# Shaping a nanobody against the ribosomal processing protease Prp

The target was Prp, a ribosomal processing cysteine protease from Spirochaetaceae. The binding site spanned one face of a helix, the neighbouring strands and a short loop, a surface that mixed hydrophobic and charged side chains.

Target sequence, possibly a single domain of the protein: MIRIVLTFRDSGQLQTLTSRGHANRTTNLPSEACAAVSVLLRTAARLFSHTDGLSIVGKADKPGHLELDVKDVPTQHQEWFRGAVDMLMLGLRDLQEEYPDSIQIRTDVRKR

Starting nanobody (VHH) sequence: EVQLVESGGGLVQAGGSLRLSCVASGITSSDFYMAWYRQPPGNERDWVATIQPFYTLYADSVKGRFTVSRDNAKNTLYLQMNSLEPEDTATYYCWDIRNKIWGQGTLVTVSS

All structures and binding effects described here were inferred by computation, not observed. Residues are numbered sequentially along each chain, without an antibody numbering scheme.

At the outset, all three of the nanobody's complementarity-determining regions (CDRs) met the target, and its framework residue W47 rested against target V109. A script chose the mutations, and each variant was built on and compared with the current lead, the best design up to that point.

## Q52D

Binder Q52, in CDR2, only grazed target G12 and R82. Introduced into this binder, Q52D was a predicted setback for binding.

The variant could not be placed reliably on the target. A carboxylate here may have been costly to shield from water, particularly near target D86. The starting design remained the lead.

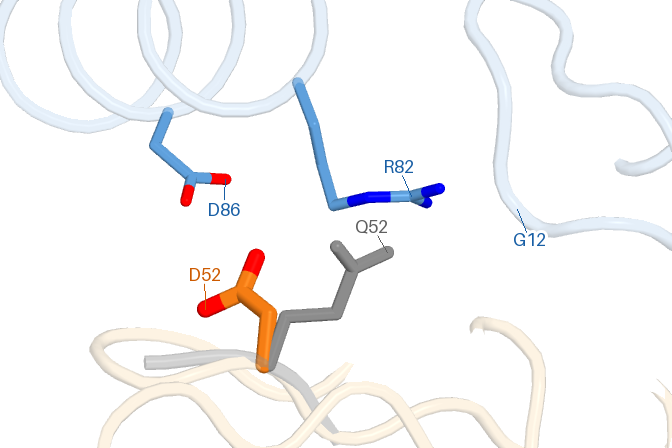
Q52D laid onto the earlier design's pose, with the old side chain gray, the new one orange and target G12, R82 and D86 blue. These views use one predicted model apiece and draw its polar contacts as dashes; the text counts only contacts that most of the models share.

## Y33K+Y55W

Binder Y33, in CDR1, lay against target R82 and hydrogen-bonded to target D86, while binder Y55, in CDR2, contacted target F8, D86 and M89. In the model, the Y33K+Y55W variant looked like a worse binder than the current lead.

No dependable binding geometry emerged, and the pair was dropped. Lysine removed a hydrogen-bonding ring and tryptophan demanded more room, so either could have been responsible.

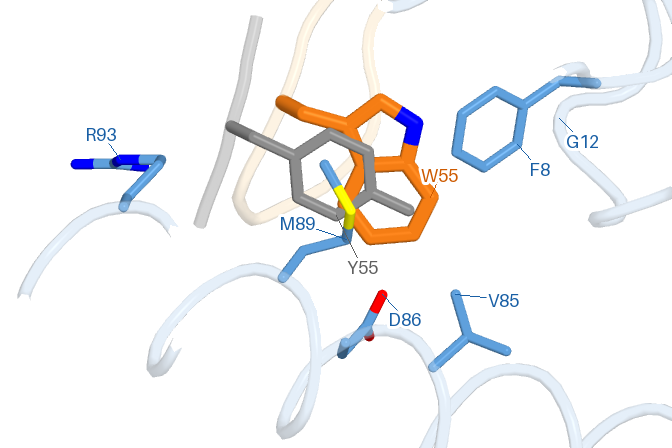
Y55W among target F8, D86, M89 and R93.

## F54Y+T56L+I97R

In the binder's CDR2, F54 touched target D86 and L90, and T56 had no lasting partner. Binder I97, in CDR3, sat against target S11. Following F54Y+T56L+I97R, the nanobody was expected to bind less tightly.

Its position on the target was too uncertain to trace the loss to any one mutation, and the variant was set aside.

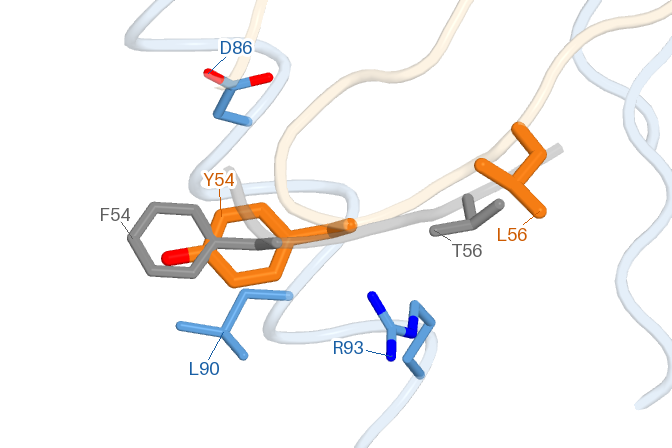
F54Y and T56L with target D86, L90 and R93.

## F54Y

This variant added only a hydroxyl to binder F54, the ring lying against target D86 and L90. On its own, F54Y was computed to be a neutral change for binding.

Tyrosine kept the same partners, suggesting that the ring mattered more than the hydroxyl. The result also pointed toward T56L or I97R as the source of the preceding loss. The lead was unchanged.

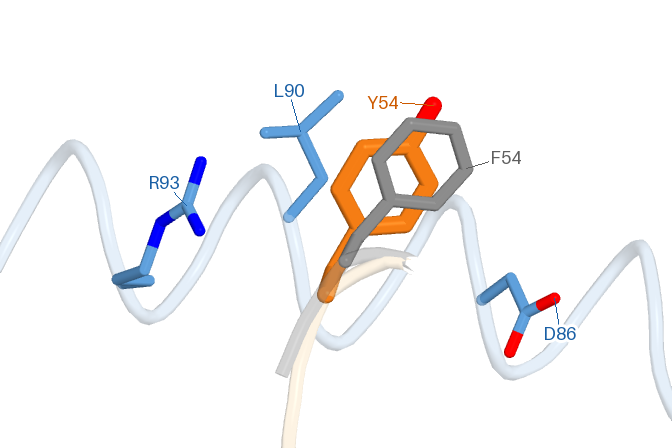
F54Y beside target D86, L90 and R93.

## P53A+W95K+R98Y

Binder P53, in CDR2, brushed target D86. In the binder's CDR3, W95 made no consistent contact, whereas R98 lay against target E79 and formed a salt bridge with it. The P53A+W95K+R98Y variant was modelled as a worse binder than the current lead.

It had no trustworthy docked arrangement and was discarded. The cost might have come from removing the salt bridge, loosening CDR2 or losing a tryptophan that supported CDR3.

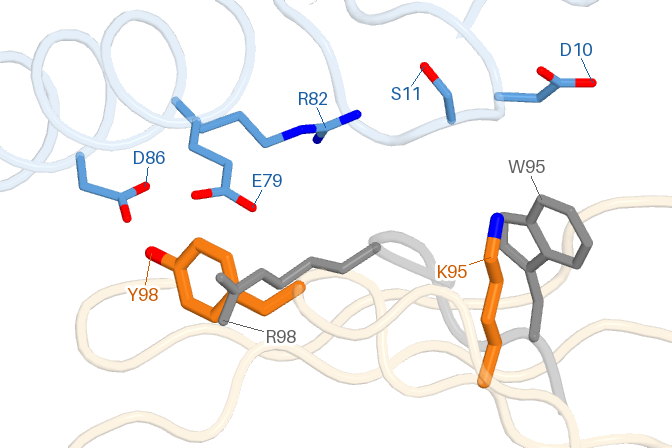
R98Y and W95K with target D10, S11, E79 and R82.

## P53A+I97K

Binder P53 made glancing contact with target D86, and binder I97 rested on target S11. Following P53A+I97K, the nanobody was predicted to hold the target less tightly.

The new contacts could not be assigned with confidence, and neither mutation was kept. Both P53A and a positive charge at binder position 97 had appeared in earlier losses, but neither was tested alone.

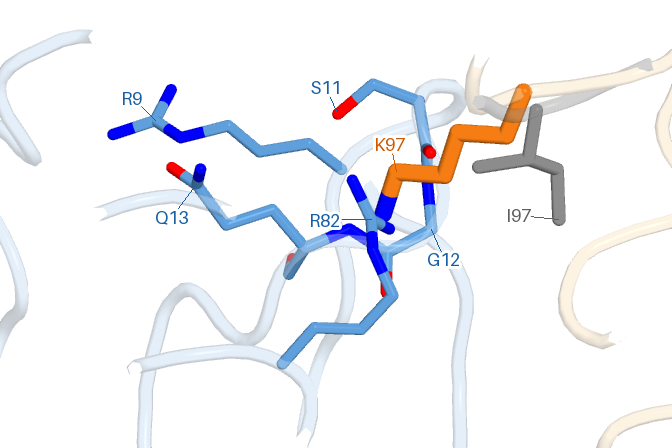
I97K laid onto the earlier design's pose, near target R9, S11, Q13 and R82.

## Q52M+Y55F

Binder Q52 scarcely reached target G12 and R82, while binder Y55 lay against target F8, D86 and M89. Introduced together, Q52M+Y55F was a predicted improvement for binding.

Binder M52 settled against target G12, and binder F55 retained target F8 and M89 while letting go of D86. Both mutations removed polar groups near a hydrophobic patch, which probably made burial easier, although their contributions were not separated. This variant became the lead.

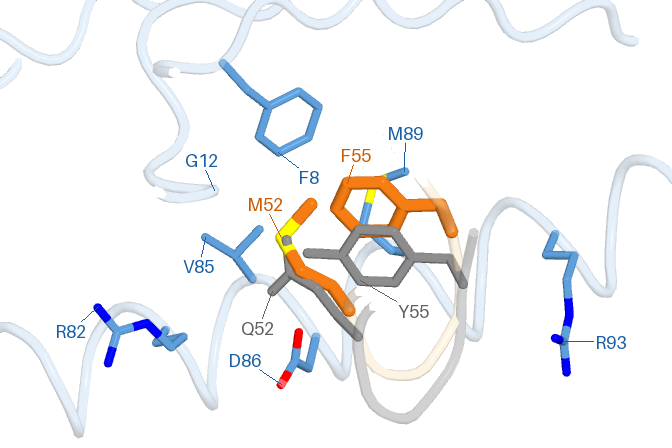
Y55F and Q52M with target F8, G12, D86 and M89.

## F54Y alongside M52 and F55

In the new lead, binder F54 still contacted target D86 and L90. The F54Y variant looked, by computation, like neither a better nor a worse binder than the current lead.

Tyrosine preserved those contacts and also reached target M89, apparently to little benefit. The lead kept its phenylalanine.

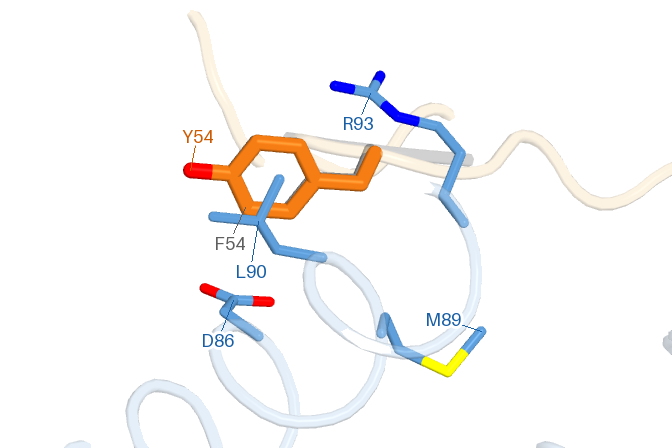
F54Y beside target D86, M89, L90 and R93.

## F54L+I97L

Leucine replaced both binder F54, which covered target D86 and L90, and binder I97, which touched target S11. Following F54L+I97L, the nanobody was expected to bind far less tightly.

No convincing complex emerged, and the lead stood. Since tyrosine had been tolerated at binder position 54, loss of the flat aromatic face was a likely cause, though the altered branching at position 97 could also have contributed.

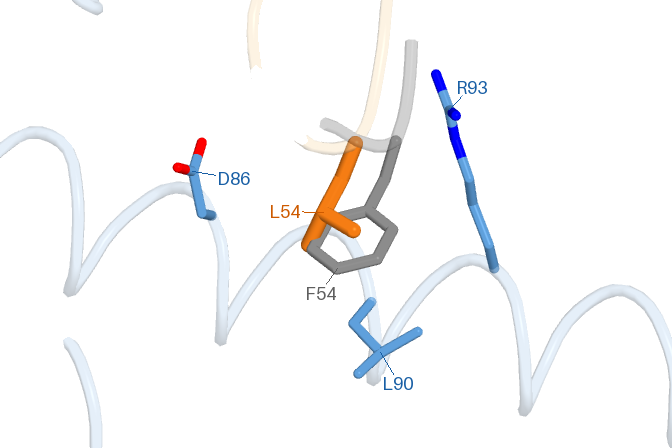
F54L beside target D86, L90 and R93.

## S29I+F54Y+R98D

Binder S29, in CDR1, had no stable contact, and binder F54 touched target D86 and L90. Binder R98 formed its salt bridge with target E79 but also lay near the positive charge of target R82. Introduced into this binder, S29I+F54Y+R98D was a computed improvement for binding.

Binder D98 now formed a salt bridge with target R82. Binder Y54 extended to target R93, binder Y33 gained target G12, and binder I29 remained without a partner. Turning repulsion into attraction at position 98 was a plausible explanation, since F54Y alone had been neutral, but no variant isolated R98D. All three mutations were carried forward.

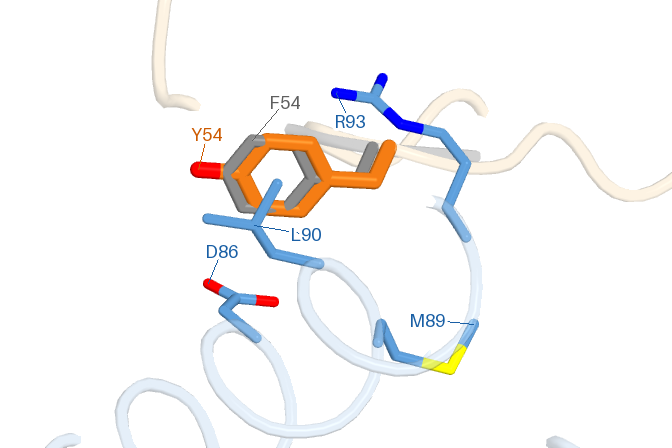
F54Y beside target D86, M89, L90 and R93.

## F55L+D98W

Binder F55 now rested against target M89, R93, I105 and T107, while binder D98 paired with target R82. In the model, the F55L+D98W variant looked like a worse binder than the current lead.

Binder L55 contacted target F8 and T107, binder W98 only skimmed target E79 and R82, and binder Y54 lost target R93. The missing salt bridge, the altered CDR2 packing or both could have been responsible. Neither mutation was retained.

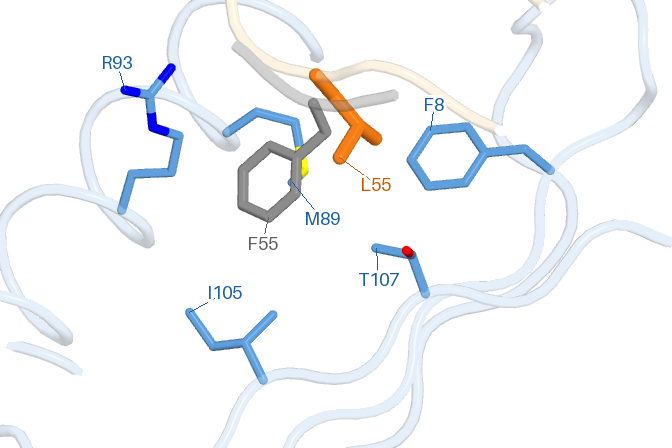
F55L among target F8, M89, R93, I105 and T107.

## F55A+I97V

Both mutations shortened a binder side chain: F55, lying across target M89, R93, I105 and T107, and I97, beside target S11. Following F55A+I97V, the nanobody was predicted to bind about as tightly as the current lead.

Binder A55 hardly reached the target, while binder V97 kept target S11. Binder Y54 picked up target M89 and exchanged its packing against target R93 for a backbone hydrogen bond to that residue. These adjustments may have compensated for the missing ring, which appeared dispensable in this setting. The lead was unchanged.

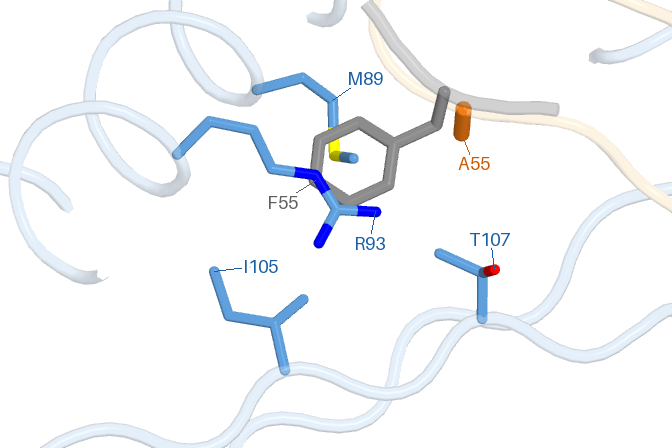
F55A with target M89, R93, I105 and T107.

## D31G

Binder D31, in CDR1, had no persistent contact with the target. Introduced alone, D31G was a predicted improvement for binding.

Binder G31 merely grazed target R82, while binder W47 gained a hydrogen bond to the backbone of target D10. The local contacts did not explain the gain; removing a charge or freeing the CDR1 backbone may have let the nanobody seat better. This variant became the lead.

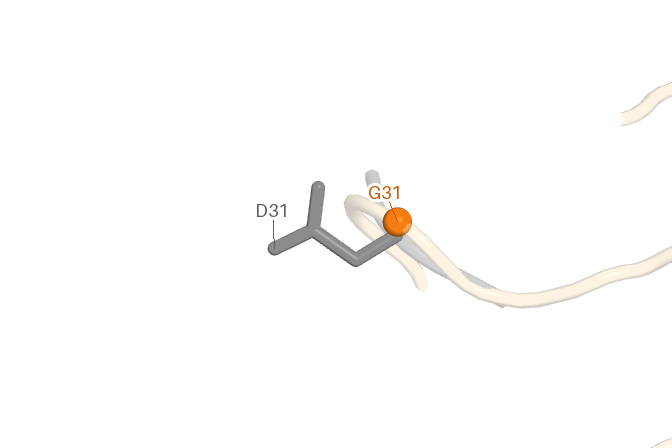
D31G, with no target residue close enough to be drawn.

## Y33H+T50N+Y54W

Binder Y33 contacted target G12, R82 and D86, hydrogen-bonding to the last. Binder T50, in CDR2, hydrogen-bonded to the backbone of target D10, and binder Y54 covered target D86, L90 and R93. The Y33H+T50N+Y54W variant was modelled as a worse binder than the current lead.

Both hydrogen bonds survived, and binder W54 added target M89. However, binder H33 lost target G12, binder M52 traded target F8 and M89 for R82, and binder D98 approached the like charge of target E79. The mutations together seemed to disturb their neighbours' fit and were dropped.

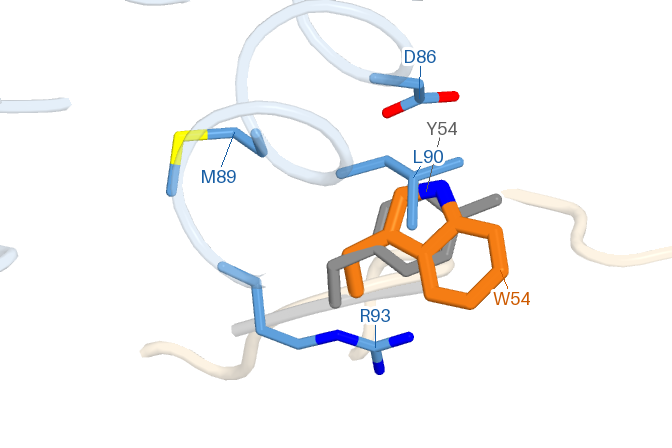
Y54W beside target D86, M89, L90 and R93.

## G31S+F55H

Binder G31 lightly touched target R82, and binder F55 lay against target M89, R93, I105 and T107. Following G31S+F55H, the nanobody was expected to bind less tightly.

Binder S31 had no steady partner. Binder H55 kept target M89 and hydrogen-bonded to target T107, but lost R93 and I105. Binder W47 lost its hydrogen bond to target D10, and binder M52 and Y54 let go of target M89 and R93, respectively. Given that alanine had been tolerated at position 55, burial of a polar ring or loss of the glycine seemed likelier causes than reduced packing there. The lead stood.

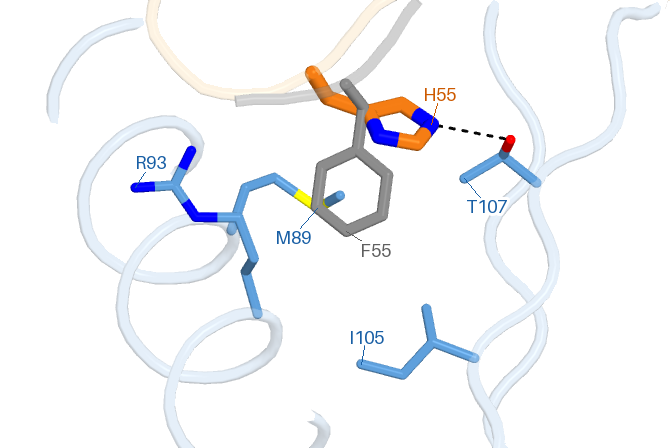
F55H with target M89, R93, I105 and T107.

## Y33V+Y54L

Aliphatic side chains replaced two binder tyrosines: Y33, against target G12, R82 and D86, and Y54, against target D86, L90 and R93. Introduced into this binder, Y33V+Y54L was a large predicted setback for binding.

Binder V33 retained only target R82, forfeiting the hydrogen bond to D86, and binder L54 retained only target D86. Binder M52 and P53 also lost packing, and a new hydrogen bond from binder Y37 to target D10 evidently did not compensate. The branched side chains probably covered the helix less well than rings, although leucine at position 54 again came with a second mutation. The variant was discarded.

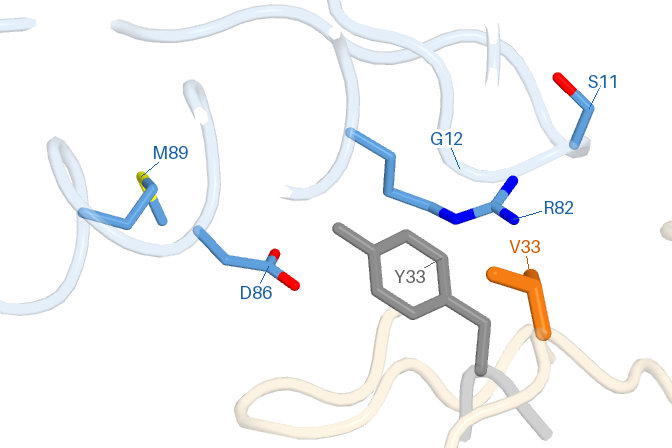
Y33V near target G12, R82 and D86.

## L57N

Binder L57, in CDR2, lay against target F8 and V109 on the strands. By computation, the L57N variant looked like a far worse binder than the current lead.

Binder N57 hydrogen-bonded to target T107 and touched D108 and V109, but left F8. Binder W47 and T50 both lost their hydrogen bonds to the backbone of target D10. Because asparagine is close to leucine in size, polarity was the likely problem: a hydrophobic anchor here may also have held the neighbouring residues against the target's loop. The mutation was rejected.

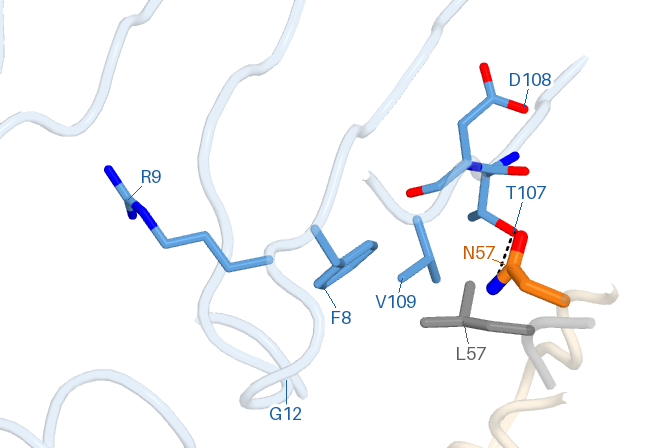
L57N among target F8, T107, D108 and V109.

## The design carrying S29I+D31G+Q52M+F54Y+Y55F+R98D

The best design overall was the lead established by D31G. It was predicted to bind far better than the starting nanobody, with moderate confidence in the modelled interface.

Final nanobody sequence: EVQLVESGGGLVQAGGSLRLSCVASGITISGFYMAWYRQPPGNERDWVATIMPYFTLYADSVKGRFTVSRDNAKNTLYLQMNSLEPEDTATYYCWDIDNKIWGQGTLVTVSS

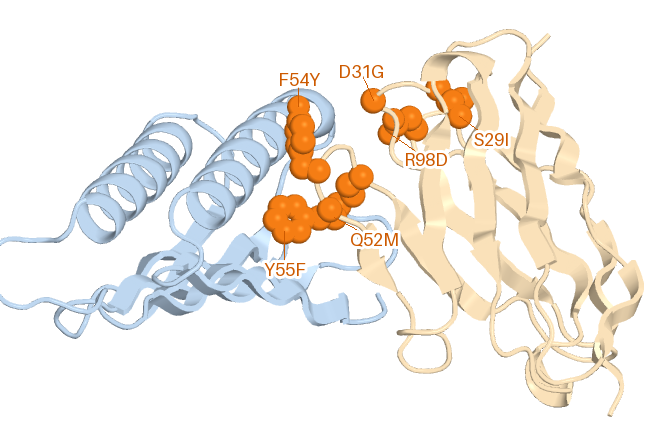
The final complex, with the target pale blue, the binder pale orange and the side chains that differ from the start as orange spheres.

## What Prp wanted from a binder

The predictions favoured a hydrophobic centre built from CDR2. Binder L57, against target F8 and V109, had the clearest individual support, and binder M52 covered target F8, G12 and M89. Binder F55 extended this surface, although alanine was tolerated there alongside I97V. Along the target's helix, the models preferred aromatic rings: tyrosine at binder position 33, hydrogen-bonded to target D86, and phenylalanine or tyrosine at position 54.

Around this centre, the predictions favoured aspartate at binder position 98 facing target R82, glycine at position 31, and isoleucine or valine at position 97 against target S11. The best design also kept binder P53 against target D86, with binder W47 and T50 hydrogen-bonded to the backbone of target D10.

The clearest changes to avoid were aspartate at binder position 52 and asparagine at 57, each predicted to weaken binding on its own. Replacing binder Y33 or P53, or placing leucine at 54 or a positive charge at 97, was also disfavoured, though these were tested only in combinations. In these models, a new hydrogen bond was no dependable substitute for hydrophobic and aromatic packing.